# Nanobody mutations at the interface with a Rieske 2Fe-2S domain-containing protein

Target, a Rieske 2Fe-2S domain-containing protein from Betaproteobacteria: MPWKKVCSLNDLEKDQIAEFDVQGVLVAVVRGENQPVVIPPMCPHLEEPLCEGVCDGRTLTCHKHLWQWDLETGNPMGLAQKPLKRYDSKVEGDTLFALIDQEILYDYE

Starting nanobody (VHH), numbered sequentially along the chain: DVQLVESGGGLVQPGGSLRLSCAASESFFKGYIMAWYRQGPGEQRELVAVINDDGDTVYADSVKGRFTISRDNAKNMVYLLMSNLRPEDTAVYYCNRGLYGPWGQGTQVTVSS

The predicted pose of the binder on its target:
Amino acid sequence: MPWKKVCSLNDLEKDQIAEFDVQGVLVAVVRGENQPVVIPPMCPHLEEPLCEGVCDGRTLTCHKHLWQWDLETGNPMGLAQKPLKRYDSKVEGDTLFALIDQEILYDYE
Amino acid sequence: DVQLVESGGGLVQPGGSLRLSCAASESFFKGYIMAWYRQGPGEQRELVAVINDDGDTVYADSVKGRFTISRDNAKNMVYLLMSNLRPEDTAVYYCNRGLYGPWGQGTQVTVSS
Repeated sequence: MPWKKVCSLNDLEKDQIAEFDVQGVLVAVVRGENQPVVIPPMCPHLEEPLCEGVCDGRTLTCHKHLWQWDLETGNPMGLAQKPLKRYDSKVEGDTLFALIDQEILYDYE
Repeated sequence: DVQLVESGGGLVQPGGSLRLSCAASESFFKGYIMAWYRQGPGEQRELVAVINDDGDTVYADSVKGRFTISRDNAKNMVYLLMSNLRPEDTAVYYCNRGLYGPWGQGTQVTVSS
């Protein structure tokens, strides 16, 4: 599976949550304290944009019901009851790439 | 155009209390998650407390049990009640909505004996 360019790291500030269109697939990128993380743009809980939330460097918090996740593992924290799904990603030079076979979607009940 | 103003900082002794206030414009505030951040000397800005539009909260571990964030949606105000203050709480405190964007001037809190 080919690695797809997502963005330049120069386009991201620390703890910024930003959205990018990667060949027709919308993703969010969070530049935390470690490597940037590429995720589906919507909250695992409800169709709410994660880019309206906050990141403290390690923990992503959704704006609506304050569900939280560890960015590096995707593990739920606090009130969260579903994991955060992530695309595999890597950085080469200043460029962030993600392994996107198909769009990752959540099943909302 | 000024979107928010922090106030209420000052000099306090360890164990003391302060209440910070953030006055925001309606367009900046209404419906959004709001948060307090702080930045100590030579440090990066860190998240302290978060409050959503419904009043649910989360806190950084370093302040749990000592700080309380609250909001008044009718007045477009956010507050941070700080109790049992410690020297490591010394920082400039900023409020913002959950986007990394324009920051206010902040309000200085200094905890010293």

All structures and binding effects described here were predicted computationally rather than measured.

## Step 1. Y100H

Checked in silico, Y100H looked like an upgrade to the binder. In CDR3, Y100 had made no stable contact with the target. The smaller histidine hydrogen-bonded to the backbone of target C51, in a helix, and binder Y32 came to rest against the adjacent target E52. A ring nitrogen may have been better placed for this backbone than the more distant tyrosine hydroxyl. The variant became the baseline.

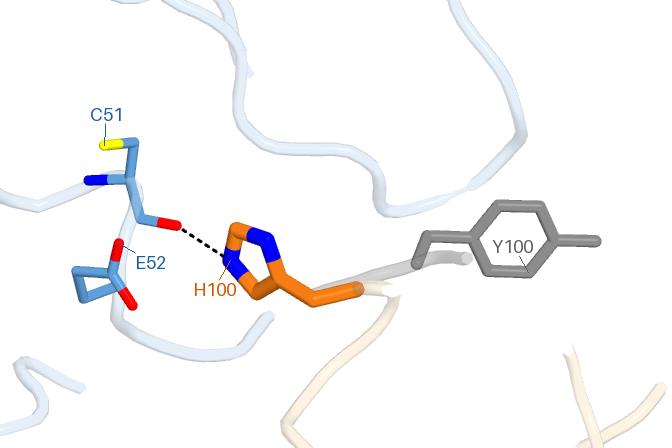
Y100H near target C51 and E52, with the old binder laid onto the new pose; in close-ups the old side chain is gray, the new one orange and target residues blue. Throughout, dashed lines are the polar contacts of just the one model drawn; some don't hold up in repeat predictions, and the text doesn't count them.

## Step 2. I33L

On this prediction, I33L made binding stronger. Both side chains at this CDR1 position lay against H63 in a target loop, so the contacts alone did not explain the gain. Leucine branches one carbon farther from the backbone than isoleucine and may have fitted the histidine ring more comfortably. The mutation was carried forward.

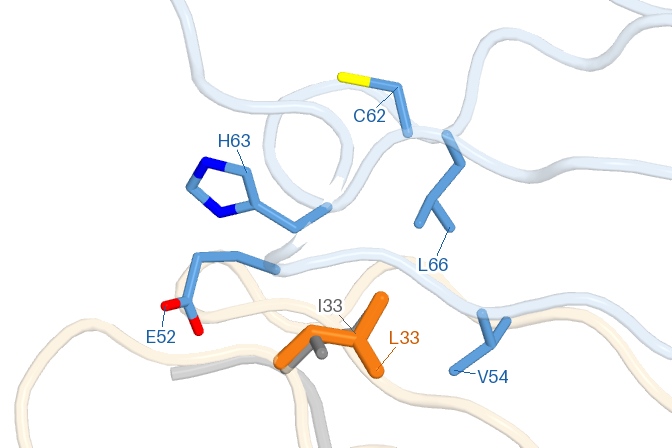
I33L with target E52, V54, C62, H63 and L66.

## Step 3. Y32D+D56Y

In the model, Y32D+D56Y appeared to compromise binding severely. In CDR1, Y32 had leaned on target E52, whereas aspartate found no lasting partner. In CDR2, Y56 touched target L66, as the binder's D56 had. Replacing an aromatic ring with a negative charge near a glutamate was a plausible cause, but the two effects could not be separated. Neither mutation was kept.

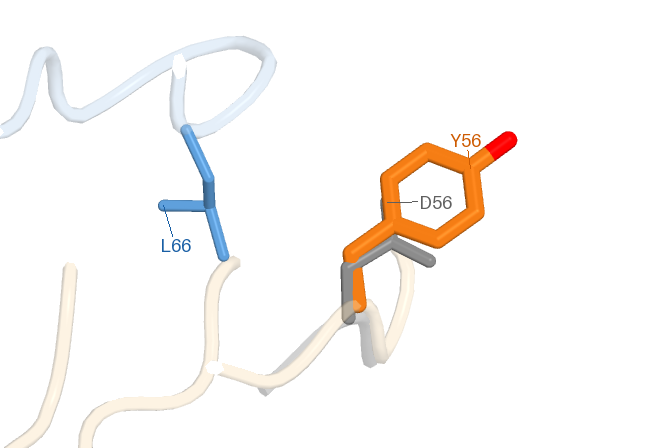
D56Y beside target L66.

## Step 4. G98V

Evaluated in silico, G98V looked like a major downgrade. G98 in CDR3 had only grazed the target loop residues G53 and V54, and with valine no reliable complex was obtained. The light contact may have reflected a close backbone approach that left no space for a side chain. Glycine was retained.

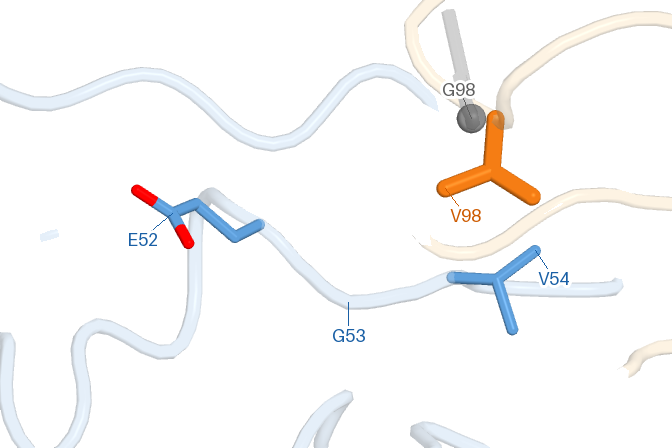
G98V with target E52, G53 and V54.

## Step 5. G98Y

G98Y was predicted to make binding much weaker. Tyrosine could in principle have enlarged the glycine's marginal contact with target G53 and V54, but the nanobody could no longer be placed with confidence. A rigid ring was presumably no easier to accommodate than valine. The baseline was unchanged.

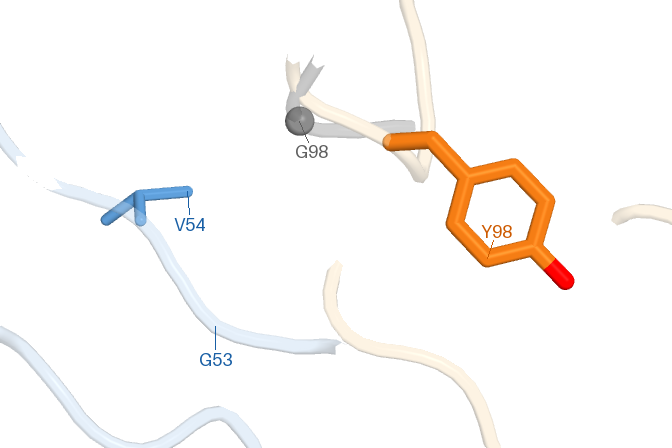
G98Y beside target G53 and V54.

## Step 6. G98D

According to the computation, G98D sharply impaired binding. A short, charged side chain facing target G53 and V54 also left the binding mode uncertain. Because aliphatic, aromatic and acidic replacements had behaved alike, the likely problem was the presence of a side chain rather than its polarity. The mutation was dropped.

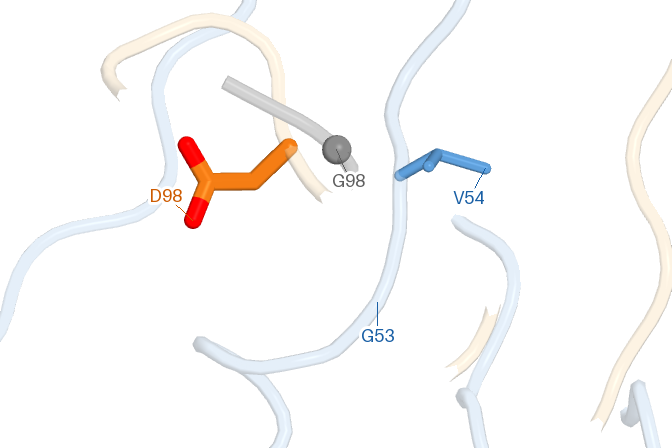
G98D near target G53 and V54, with the variant laid onto the earlier design's pose.

## Step 7. N52L

Checked computationally, N52L looked like a large step down. N52 in CDR2 had hydrogen-bonded to the backbone of target K64 while resting on target L66. The leucine variant had no dependable pose. Leucine is similar in size to asparagine but lacks its amide, which suggested that the hydrogen bond helped to position CDR2. Asparagine stayed in the baseline.

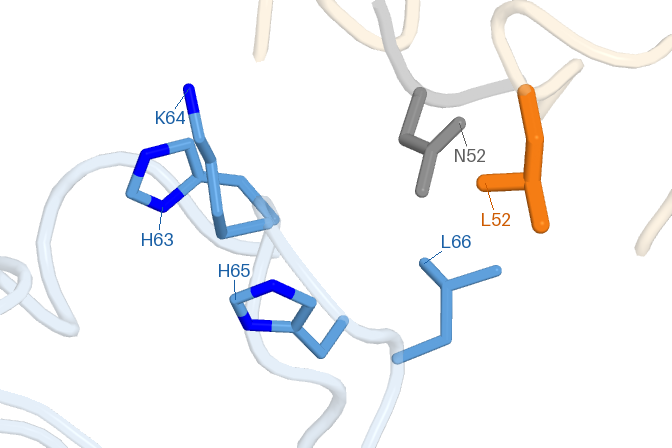
N52L with target H63, K64, H65 and L66.

## Step 8. D56T

On this prediction, D56T weakened binding greatly. The binder's D56 had lain against L66 on a target strand, and threonine yielded no credible complex. That modest contact did not account for so large an effect. Aspartate may have supported the shape of the CDR2 turn, as it often does in short loops. It was retained.

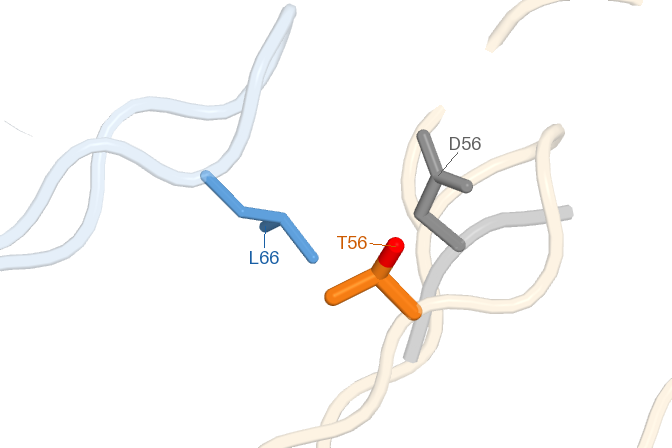
D56T beside target L66.

## Step 9. G98W

In the model, G98W appeared to damage binding heavily. The largest side chain replaced a glycine that had just brushed target G53 and V54, and again no trustworthy pose emerged. This was consistent with a lack of room, or with a CDR3 backbone conformation that only glycine adopts easily. The baseline stood.

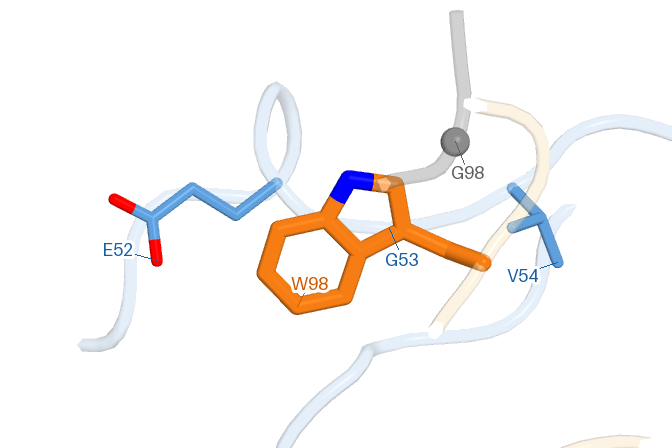
G98W with target E52, G53 and V54.

## Step 10. N52Y+R97N

Assessed in silico, N52Y+R97N looked like a severe downgrade. The nanobody adopted a different pose, in which Y52 merely skimmed target H65 instead of engaging the target's K64 backbone and L66. In CDR3, R97 had formed a salt bridge with target E52, whereas the shorter, neutral N97 had no consistent contact. Either loss could have dislodged the binder, and both mutations were discarded.

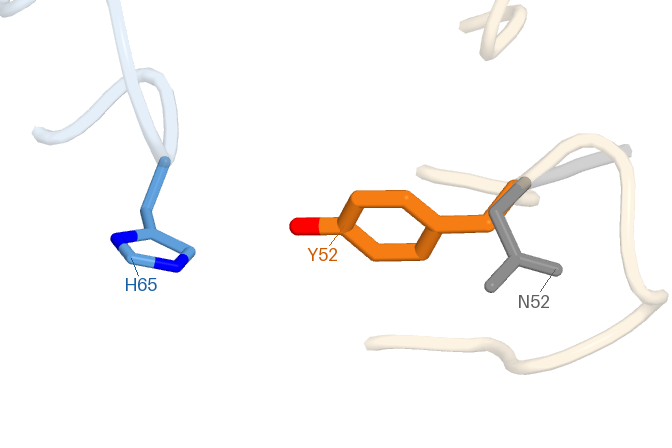
N52Y near target H65, with the old binder laid onto the new pose.

## Step 11. L33F+L99S

L33F+L99S was predicted to make binding far weaker. F33 kept the leucine's contact with target H63 and also reached target G53 and V54. In CDR3, L99 had lain on target D15 and Q16, whereas S99 hydrogen-bonded to the D15 backbone. Binder V50 gained contact with target L66.

However, binder Y32 left target E52, binder D56 left target L66, and H100 lost its hydrogen bond to target C51. The bulkier phenylalanine may have shifted the interface, although its effect was not isolated from that of serine. The new contacts evidently did not offset the losses, and the pair was rejected.

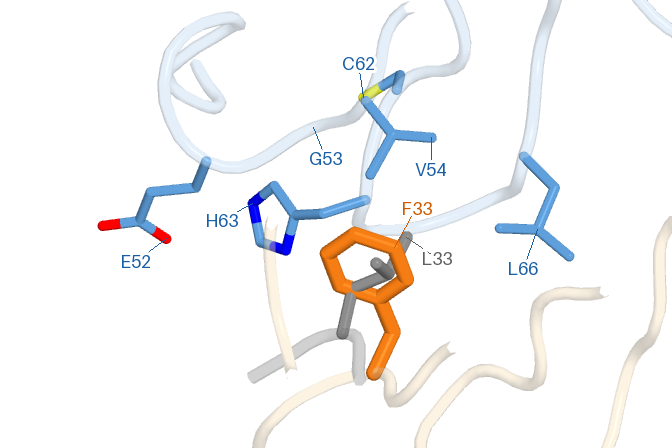
L33F with target E52, G53, V54, C62, H63 and L66.

## Step 12. R97Y

According to the computation, R97Y compromised binding. The salt bridge to target E52 disappeared, and tyrosine made no stable contact in its place. Binder Y32 also separated from E52, and binder L99 from target Q16. The long, positively charged arginine therefore seemed to secure the surrounding interface as well as pairing with the glutamate. R97 was kept.

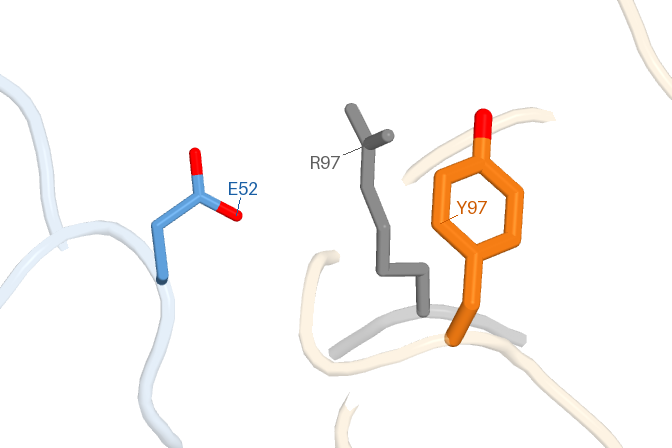
R97Y beside target E52.

## Step 13. V50N

Checked in silico, V50N looked like a substantial downgrade. V50 in CDR2 had made a hydrophobic contact with target V54, and the asparagine variant could not be positioned reliably. Burying an amide against a nonpolar side chain would probably strip it of water without supplying a hydrogen-bond partner. Valine remained in the baseline.

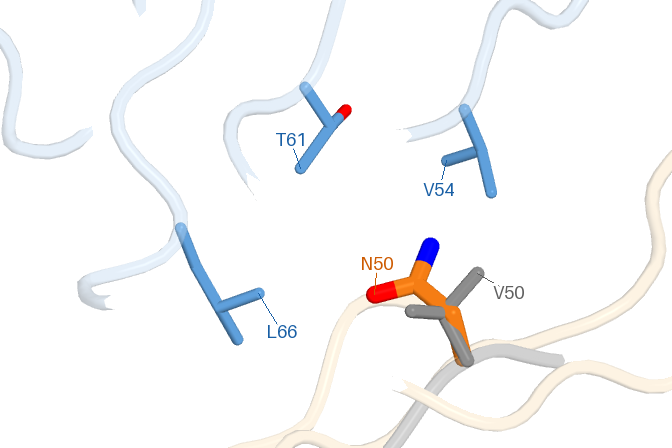
V50N with target V54, T61 and L66.

## Step 14. Y32M+N52Y

On this prediction, Y32M+N52Y made binding much weaker. The mutations removed both the ring that had rested on target E52 and the amide that had bonded to the target K64 backbone, and no convincing complex remained. The result agreed with the earlier replacements of N52 but could not establish the effect of methionine alone. Neither was adopted.

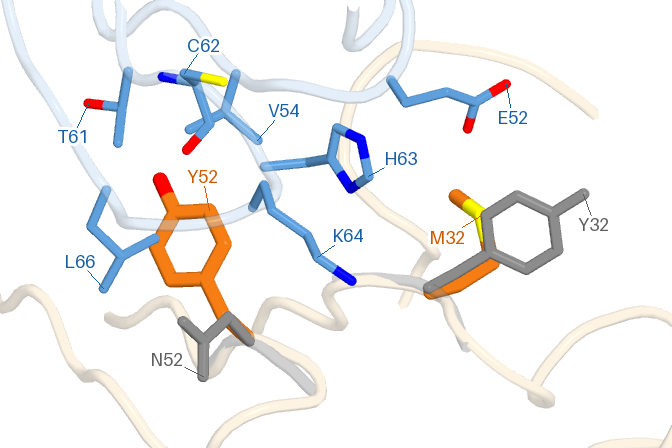
Y32M+N52Y near target E52, V54, T61, C62, H63, K64 and L66, with the variant laid onto the earlier design's pose.

## Step 15. H100Y

In the model, H100Y appeared to reduce binding. Restoring the original tyrosine removed the hydrogen bond to the target C51 backbone and left the position without a persistent contact. This mirrored step 1 and showed that the preference for histidine held with L33 present. H100 was retained.

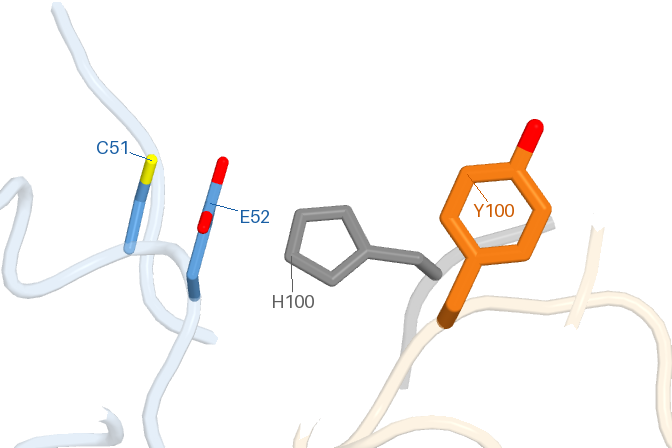
H100Y beside target C51 and E52.

## Step 16. V58H

Evaluated in silico, V58H looked like a downgrade. V58 in CDR2 had sat against target L66, whereas histidine instead hydrogen-bonded to nearby target Q68. A bond between polar side chains competes with water and may have been worth less than the hydrophobic contact it replaced. The baseline was unchanged.

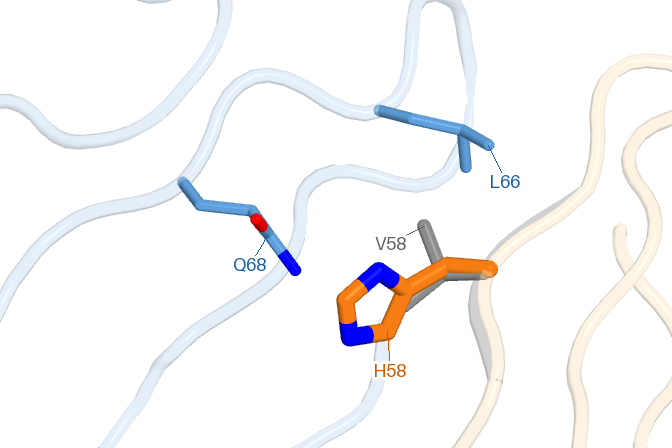
V58H with target L66 and Q68.

## Step 17. D56K

D56K was predicted to make binding weaker. Lysine touched target L66 just as aspartate had, so the contacts offered no explanation. Together with the threonine result, this suggested that the binder's D56 mattered through its charge or its influence on CDR2 shape. The mutation was not carried forward.

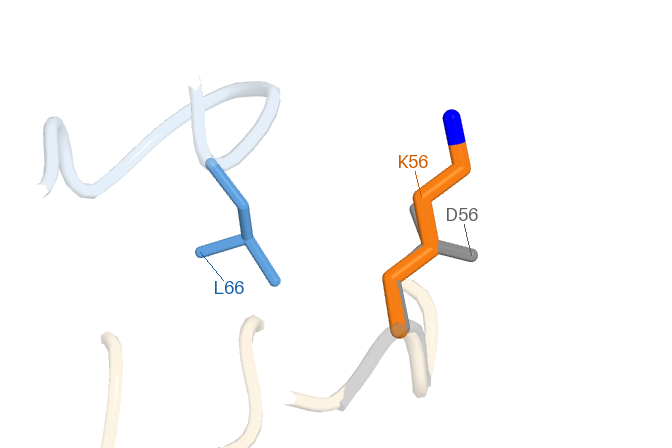
D56K beside target L66.

## Step 18. R97E

According to the computation, R97E compromised binding severely. Glutamate lost the salt bridge to target E52 and formed no stable alternative. The penalty exceeded that of the neutral tyrosine, as might be expected if repulsion between like charges added to the loss of attraction. Arginine was kept.

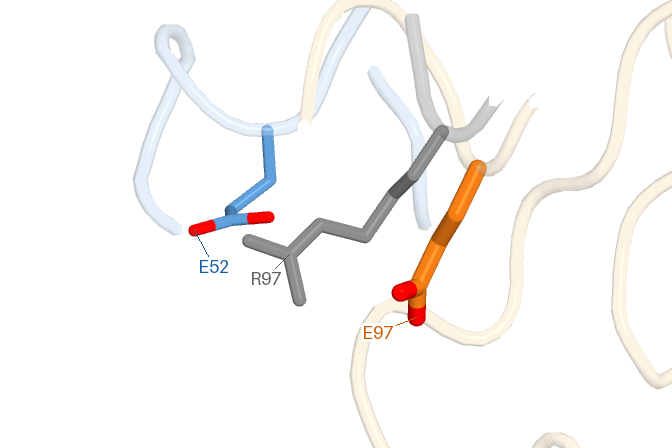
R97E beside target E52.

## Step 19. V58I+L99N

Checked in silico, V58I+L99N looked like an upgrade. I58 preserved the valine's contact with target L66 and extended to target Q68. N99 exchanged the leucine's packing on target D15 and Q16 for a hydrogen bond to the D15 backbone. Binder H100 gained a hydrogen bond to target E52, while binder D56 lost contact with target L66.

Isoleucine plausibly added nonpolar surface, and asparagine may have suited the polar patch around D15, but neither could be credited separately. Serine had bonded to the same backbone in step 11, so that bond alone did not ensure a gain. Both mutations entered the baseline.

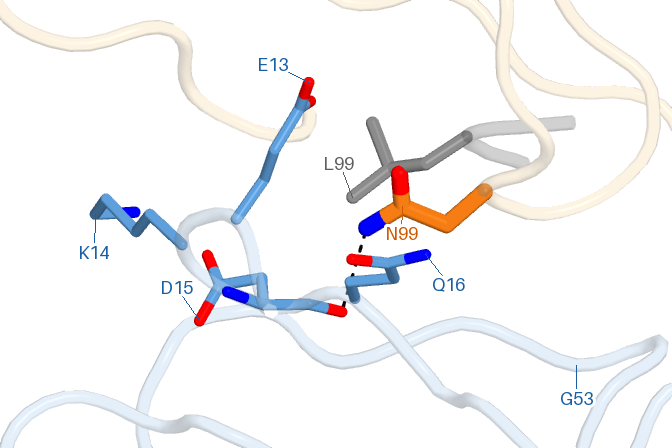
L99N with target E13, K14, D15, Q16 and G53.

## Final design

The best design overall carried I33L+V58I+L99N+Y100H. It was predicted to bind far better than the starting nanobody, and its interface was modelled with confidence.

Final sequence: DVQLVESGGGLVQPGGSLRLSCAASESFFKGYLMAWYRQGPGEQRELVAVINDDGDTIYADSVKGRFTISRDNAKNMVYLLMSNLRPEDTAVYYCNRGNHGPWGQGTQVTVSS

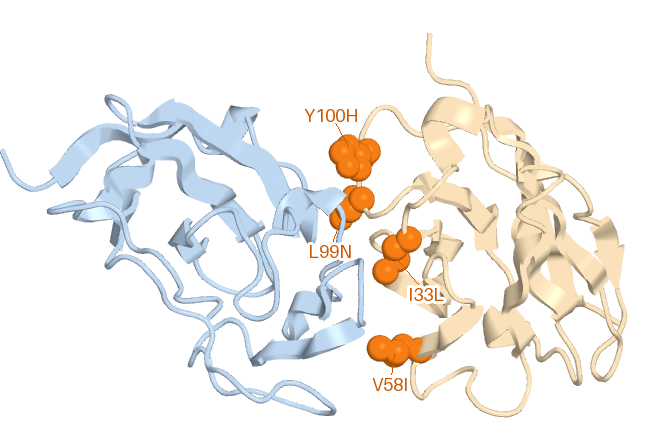
The final complex, with the target in pale blue, the binder in pale orange and side chains that differ from the start as orange spheres.

## What the predictions favored for this target

The models favored a binder that gathered around target E52, with a positive charge from R97, an aromatic ring from Y32 and a hydrogen bond from H100. Compact polar side chains anchored the binder to the target backbone: H100 to C51, N52 to K64 and N99 to D15.

Aliphatic side chains suited the remaining core contacts, with binder L33 on target H63, binder V50 on target V54, and binder I58 on target L66 and Q68. In the framework, Q44 met target K14 and L47 met target V54 and D56, although neither position was varied. The preferences for I58 and N99 rested on a joint mutation, and Y32 was never changed alone.

The predictions argued against any side chain at binder position 98, loss or reversal of the charge at 97, removal of the amide at 52, and polar replacements at 50 or 58. They also favored keeping aspartate at binder position 56, despite its lack of a target contact in the final model. New contacts were generally disfavored when they came at the expense of the backbone anchors, the salt bridge or the hydrophobic packing.